# Fitting a nanobody to a bacterial methyltransferase

The site on this bacterial class I SAM-dependent methyltransferase posed a problem of mixed chemistry. Across a patch of helix, strand and loop, acidic and basic side chains sat among amides and small hydrophobic groups. A binder, here a 114-residue nanobody, had to accommodate all of them without burying a charge that had no partner.

All structures and binding outcomes described here were computed, and none came from an assay.

Target sequence: MSVIFDLQRMPLPDQSIDMVICNHVLEHVEDDRIAMAEILRVLKPGAAALLQAPIAAHEAETIEDPSVTDPAEREQRFGQDDHVRLYGQDYASRLRNAGFDLDCVKWTEQPELFGGAPERYGLNPEEILFLGKKPREAV

Starting nanobody: QVQLVESGGGLVQVGGSLRLSCVVSGSIKRLYDMGWYRQAPGKRREMVADIYNRGSTLYAGSVKGRFTISRDNAKKTSYLQMNNVKPEDTGVYYCRLDDGDLYWGQGTQVTVSS

Predicted starting complex, target first:
């Protein structure tokens, strides 16, 4: 199920959602840590979110600057005039630090995840998927 | 106190093969990814291959079909099998580990000679 919300403040109950698809969204969100915390909040324990974002191959760390509001400067620094960050090679670390149990997999190696039809979700067969699971509580 | 120790570098002839190893010591989190990066003289460090915690792999286009990354989770080790090496494969190869914190090895030199 997918719905359109303010990702930093979703009007959904705790532990209510079986899956979140959040592809190419986090690079637009002002505070992605707040958004990640909201995704984790609404997911049921053990449920997953698909968290694809553009990643700069030659950037060791994510580039973000909340003082940049000019669209032309955003395009220059982040690659698009409505992006507020350019994720680097630390993207997986950022997801893990937010609290996700992150699996980075090719969908062709996990065919049951998408019922055998991942193209319905806009996925490339050779793309590494960032599948973030909400940890099950130890108790 | 986490250490990544690379081994297996050295001199290899064009068309030859070489296997790099990276052994992790110290306390790391349960879920982690490993990878290999390289830096040739005068160039930026580039990704060569990544292997993720569940075994999926990603390769730079320049090495795809020639290099294979693998891991042995019981030994906390990653391997880079380099086959059909070319002069442009020359450089310092660095092991990388990501468990939410990023760790790098000190690097091992690979030199491809004709």
């Amino acid at each position: 199920m997918s719905v359109i919300f303010d990702l930093q403040r979703m009007p959904l109950p705790d532990q209510s959602i079986d899956m979140v698809i959040c592809n190419h969204v986090l690079e637009h969100v002002e505070d992605d840590r707040i958004a990640m915390a909201e995704i984790l909040r609404v997911l049921k324990p053990g449920a997953a979110a698909l968290l694809q974002a553009p990643i700069a191959a030659h950037e060791a760390e994510t580039i973000e600057d909340p003082s940049v509001t000019d669209p032309a400067e955003r395009e220059q620094r982040f690659g698009q005039d409505d992006h507020v960050r350019l994720y680097g090679q630390d993207y997986a670390s950022r997801l893990r630090n937010a609290g996700f149990d992150l699996d980075c997999v090719k969908w062709t190696e996990q065919p049951e995840l998408f019922g055998g039809a991942p193209e319905r979700y806009g996925l490339n067969p050779e793309e590494i998927l960032f599948l973030g699971k909400k940890p099950r509580e130890a108790v | 106190q986490v250490q990544l120790v690379e081994s297996g570098g050295g001199l290899v002839q064009v068309g030859g093969s070489l296997r790099l190893s990276c052994v992790v010591s110290g306390s790391i989190k349960r879920l982690y990814d490993m990878g290999w990066y390289r830096q040739a003289p005068g160039k930026r460090r580039e990704m060569v291959a990544d292997i993720y915690n569940r075994g999926s792999t990603l390769y730079a286009g320049s090495v795809k079909g020639r290099f294979t990354i693998s891991r042995d989770n019981a030994k906390k080790t990653s391997y880079l099998q380099m086959n059909n090496v070319k002069p442009e494969d020359t450089g310092v190869y660095y092991c990388r580990l990501d468990d939410g914190d990023l760790y790098w090895g000190q690097g091992t030199q690979v030199t491809v000679s004709s």

Residues are numbered sequentially along each chain, not by an antibody scheme. Each mutant was made from, and compared with, the baseline, meaning the best design up to that point.

## 1. D to T at position 98

With this CDR3 mutation, affinity was estimated to be lower than that of the baseline. Binder D98 had rested against S93 of the target helix and made a backbone hydrogen bond to target R96. The mutant could not be placed with confidence, so what threonine did there remained unclear.

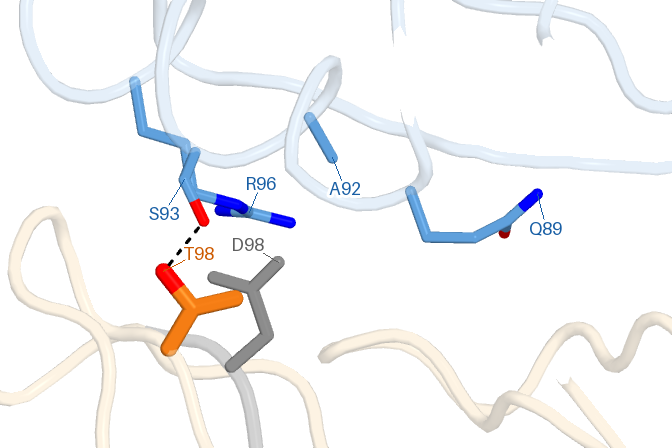
D to T at binder position 98 near target Q89, A92, S93 and R96, with the old side chain gray, the new one orange and target residues blue. Throughout, dashed lines are the polar contacts of just the one model drawn; the description keeps to bonds found in a majority of the models.

## 2. N to D at position 53

This CDR2 mutation was predicted to strengthen binding and was carried forward. The asparagine had no lasting contact, and the aspartate only grazed target R96, although a negative charge near that arginine was plausibly helpful. Elsewhere, binder Y32 settled against target R96 and binder W104 against target A60, while binder R54 lost its packing on target V105.

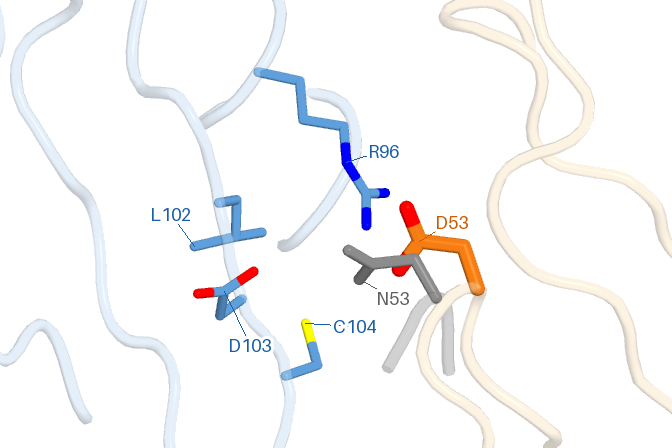
N to D at binder position 53, with target R96, L102, D103 and C104.

## 3. R to T at position 96

In predicted binding, this CDR3 mutant was on par with the baseline, which was kept. The binder's R96 had only brushed target Q89, and threonine made no persistent contact, so there was apparently little to lose.

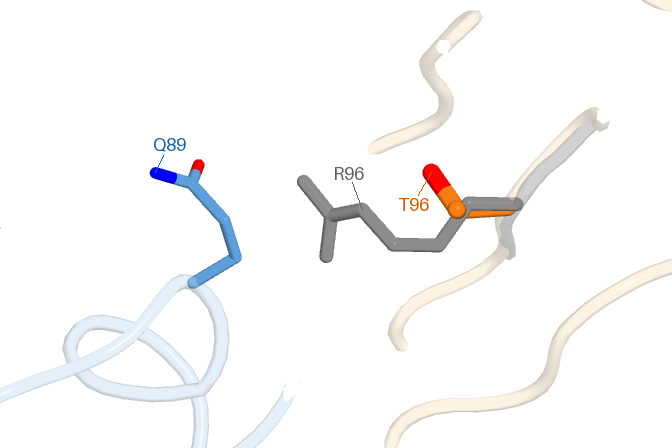
R to T at binder position 96, with target Q89.

## 4. S to R at position 56

The affinity of this CDR2 mutant was estimated to be far below the baseline's. The serine had hydrogen-bonded to target E109. Arginine might in principle have paired with that acid, but no reliable pose emerged. Its length, or its charge near target K106, may have been the obstacle.

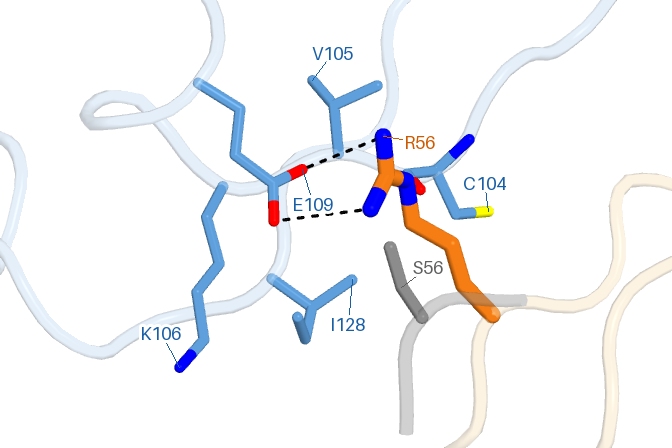
S to R at binder position 56, with target C104, V105, K106, E109 and I128.

## 5. D to W at position 33

This CDR1 mutation was predicted to weaken binding greatly. Binder D33 had formed a salt bridge with target R96, and the tryptophan mutant had no dependable pose. Either the missing charge or the bulk of the indole could have been responsible.

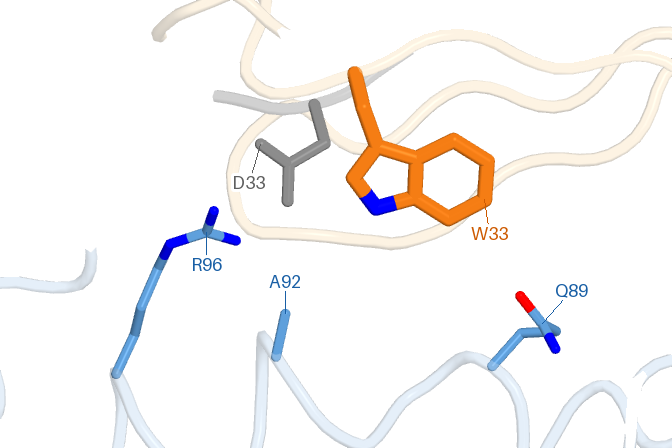
D to W at binder position 33, with target Q89, A92 and R96.

## 6. D to N at position 50

As modelled, this CDR2 mutation made the binder superior to the baseline, and it was kept. The aspartate had lain at the edge of contact with target Q89, and the asparagine had no stable partner. Binder R96 now packed against that glutamine, while binder D98 lost a hydrogen bond to the backbone of target S93. These shifts explained little; perhaps the benefit lay in removing an unpaired charge from the interface.

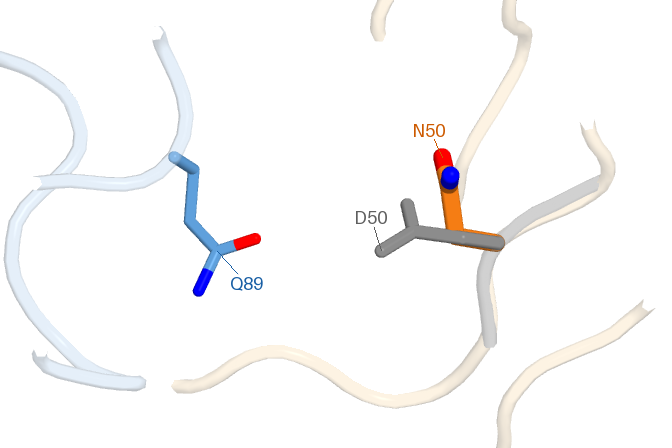
D to N at binder position 50, with target Q89.

## 7. D to Y at position 33

This mutant's affinity was estimated to be lower than the baseline's. In place of the salt bridge, tyrosine packed against target A92, R96 and C104 and hydrogen-bonded to target R96 and the L102 backbone. Other contacts were reshuffled: binder R54 lost its packing on target D103, and binder D53 came close to that same acid. The ring's new contacts apparently did not repay the lost ion pair and the added repulsion.

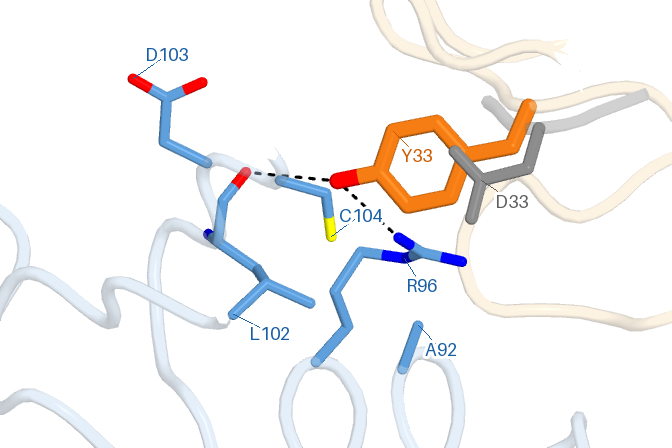
D to Y at binder position 33, with target A92, R96, L102, D103 and C104.

## 8. R to Y at position 54

This CDR2 mutation was predicted to weaken binding. The arginine had lain against target D103 and formed a salt bridge with it. Tyrosine hydrogen-bonded to D103 and packed on both it and target V105, which suggested that a neutral donor was a poor substitute for a positive charge.

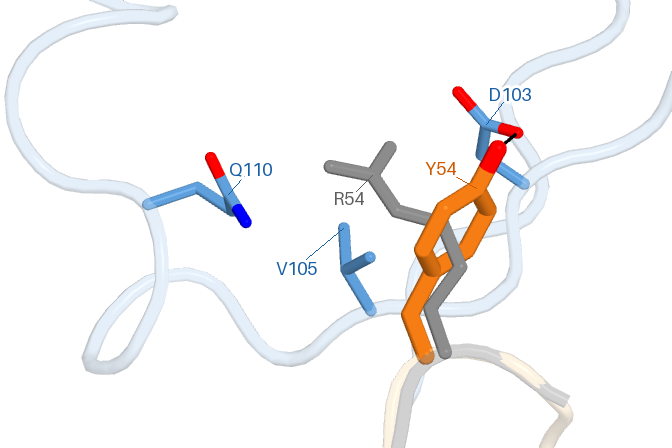
R to Y at binder position 54, with target D103, V105 and Q110.

## 9. S to Y at position 56

For predicted binding, this mutant was inferior to the baseline. Tyrosine gave up the serine's hydrogen bond to target E109 and instead lay across target V105, K106 and E109. Taken with the arginine mutant, this hinted that large side chains fitted poorly here.

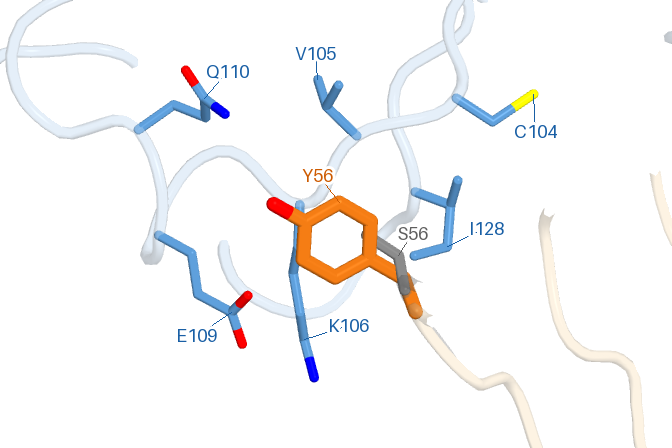
S to Y at binder position 56, with target C104, V105, K106, E109, Q110 and I128.

## 10. L to G at position 31

This CDR1 mutant's estimated affinity was higher than the baseline's, and it became the new baseline. Leucine had made no sustained contact, and glycine only skimmed target R96, so the effect was probably indirect, perhaps through a freer loop.

New hydrogen bonds joined the backbones of binder M47 and target H58, binder N50 and target Q89, and binder S56 and the target K106 backbone. In exchange, binder Y32, R44 and R96 lost contacts with target R96, H58 and Q89, respectively.

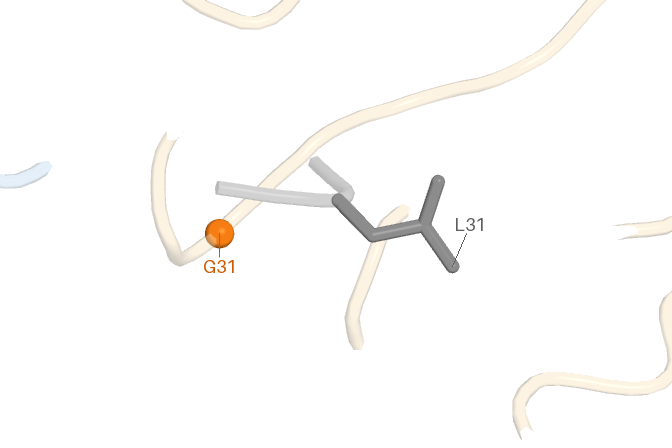
L to G at binder position 31, with the old binder laid onto the new pose and no target residue near enough to be drawn.

## 11. Y to N at position 52

This CDR2 mutation was predicted to weaken binding severely. The tyrosine had covered target C104 and I128, and with asparagine no trustworthy pose was found. A small polar amide probably could not replace the ring on this hydrophobic patch.

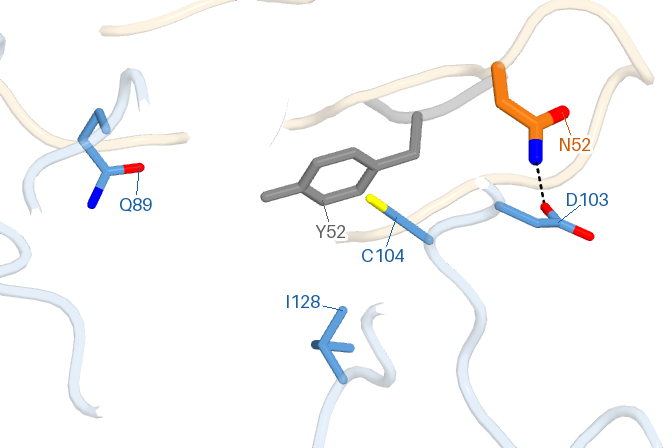
Y to N at binder position 52, with target Q89, D103, C104 and I128.

## 12. R to K at position 54

This mutant was predicted to bind on a par with the baseline and was not adopted. Lysine kept the arginine's salt bridge to target D103 and its packing on target V105, losing only the packing on D103. Set beside the tyrosine mutant, this pointed to charge as the important property.

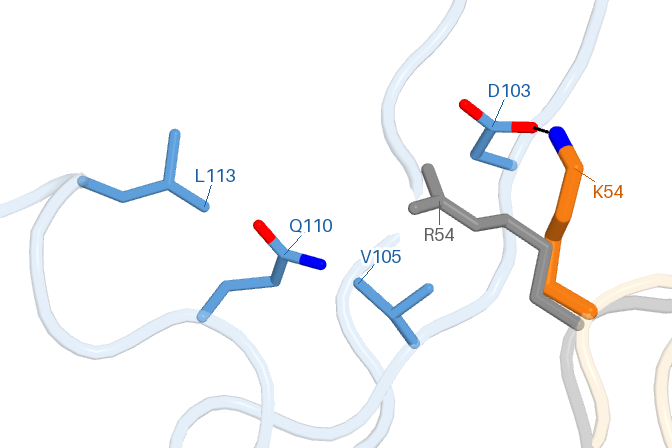
R to K at binder position 54, with target D103, V105, Q110 and L113.

## 13. D to F at position 33

Here affinity was estimated to be much lower than the baseline's. Phenylalanine packed against target A92, R96, L102 and C104, but offered neither the aspartate's salt bridge nor the hydrogen bonds tyrosine had made. Binder G31 gained a backbone hydrogen bond to target R96, while binder M47 and S56 lost their bonds to the target backbone, and binder D53 again approached target D103. Every aromatic tried here had lost ground, consistent with a need for the acid.

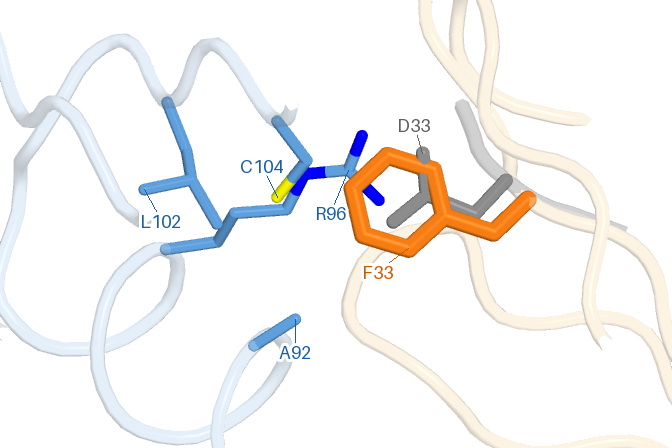
D to F at binder position 33, with target A92, R96, L102 and C104.

## 14. N to D at position 50

This reversion was predicted to weaken binding sharply. The asparagine had by now been hydrogen-bonding to target Q89, which aspartate scarcely reached. Binder Y37 took up a hydrogen bond to Q89 but left target A60, and binder M47 lost its backbone bond to target H58 and its packing on Q89. In both directions, then, the predictions preferred the neutral amide.

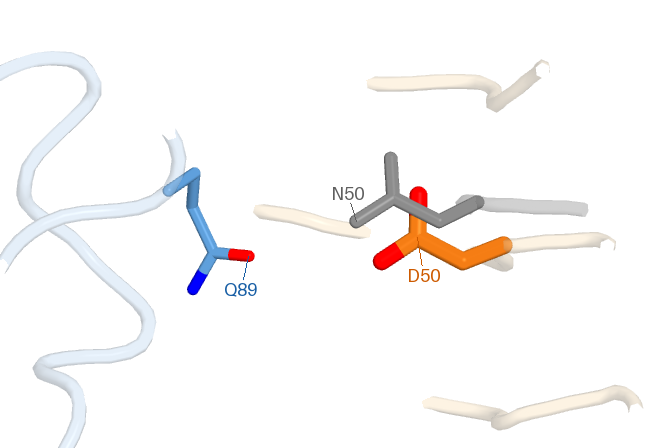
N to D at binder position 50, with target Q89.

## 15. S to V at position 56 and D to K at position 101

Together, these CDR2 and CDR3 mutations made the binder superior to the baseline in modelled binding, and both were carried forward. The serine had packed on target V105 and hydrogen-bonded to target E109 and the K106 backbone; valine instead packed against target C104 and K106. Binder D101 had been in marginal contact with target N97, and the lysine found no regular partner.

Binder G31 gained a backbone hydrogen bond to target R96, and binder E46 packed on target H58. Binder M47 changed how it bonded to H58 and, like binder Y37, lost its packing on target Q89. A compact hydrophobic side chain may have suited position 56, but neither mutation was tried alone, so neither could be given the credit.

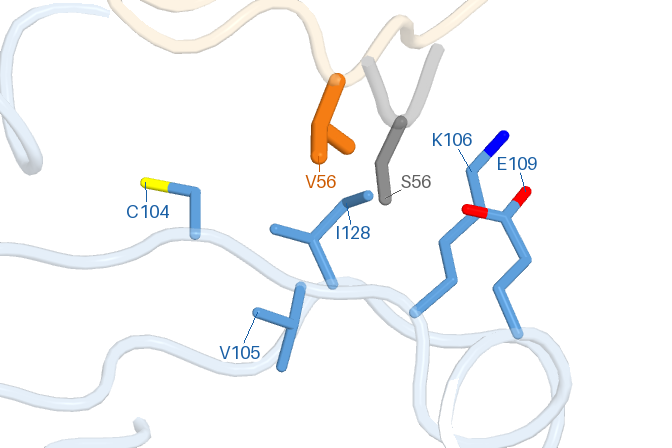
S to V at binder position 56, with target C104, V105, K106, E109 and I128.

## 16. R to K at position 54

On the new baseline, this mutant's affinity was estimated to be about the same, and arginine stayed. The arginine now formed a salt bridge with target D101 and a hydrogen bond to the target L102 backbone. Lysine kept both and also paired with target D103. Binder T57 gained a hydrogen bond to target K106, but binder D53 lost its salt bridge with target R96, which may have offset the gains.

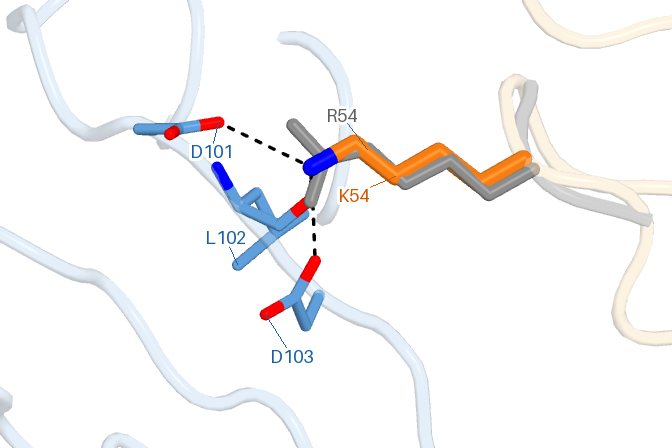
R to K at binder position 54, with target D101, L102 and D103.

## 17. R to A at position 96

This mutation was predicted to leave binding essentially unchanged and was not kept. The binder's R96 had packed on target Q89 and hydrogen-bonded to its backbone. Alanine made no lasting contact, and binder V56 lost its packing on target C104. As with threonine, the arginine seemed dispensable despite its contacts.

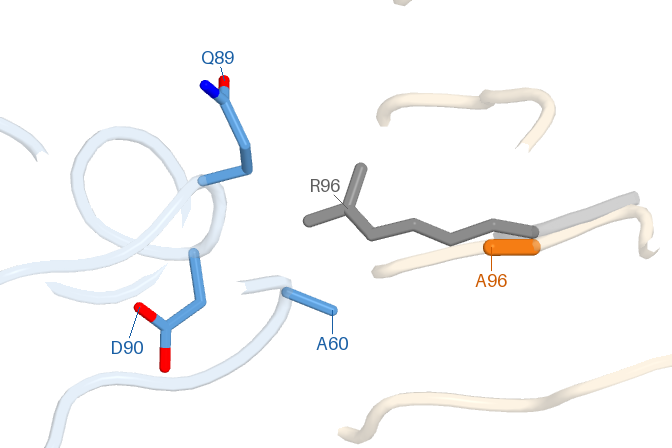
R to A at binder position 96, with target A60, Q89 and D90.

## What this target asked of a binder

The best design came from mutant 15 and carried L to G at position 31, D to N at 50, N to D at 53, S to V at 56 and D to K at 101. It was predicted to bind far better than the starting nanobody, with moderate confidence in the modelled interface.

Final nanobody: QVQLVESGGGLVQVGGSLRLSCVVSGSIKRGYDMGWYRQAPGKRREMVANIYDRGVTLYAGSVKGRFTISRDNAKKTSYLQMNNVKPEDTGVYYCRLDDGKLYWGQGTQVTVSS

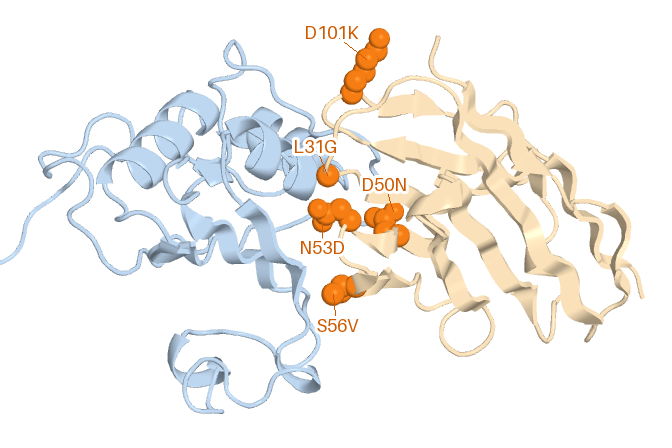
The whole final complex, with the target pale blue, the binder pale orange and the side chains that differ from the start as orange spheres.

The predictions favored complementary charges around a small hydrophobic centre. Acids at binder positions 33 and 53 paired with target R96, while arginine or lysine at 54 met the acids of the target strand, D101 or D103. Binder Y52 covered target A92, C104 and I128, with the compact V56 alongside, although valine was only tested together with lysine at 101.

Around this centre, the models preferred a neutral amide at binder position 50 facing target Q89, glycine over leucine at 31, and aspartate at 98 beside target S93. Framework residues Y37, R44, E46, M47 and W104 met the target loop from A57 to A60 but were never varied, and binder position 96 tolerated smaller side chains.

The predictions disfavored aromatics at binder position 33, an acid at 50, asparagine in place of the ring at 52, tyrosine in place of the charge at 54, bulky residues at 56 and threonine at 98. Where a salt bridge was traded for extra packing, predicted binding fell.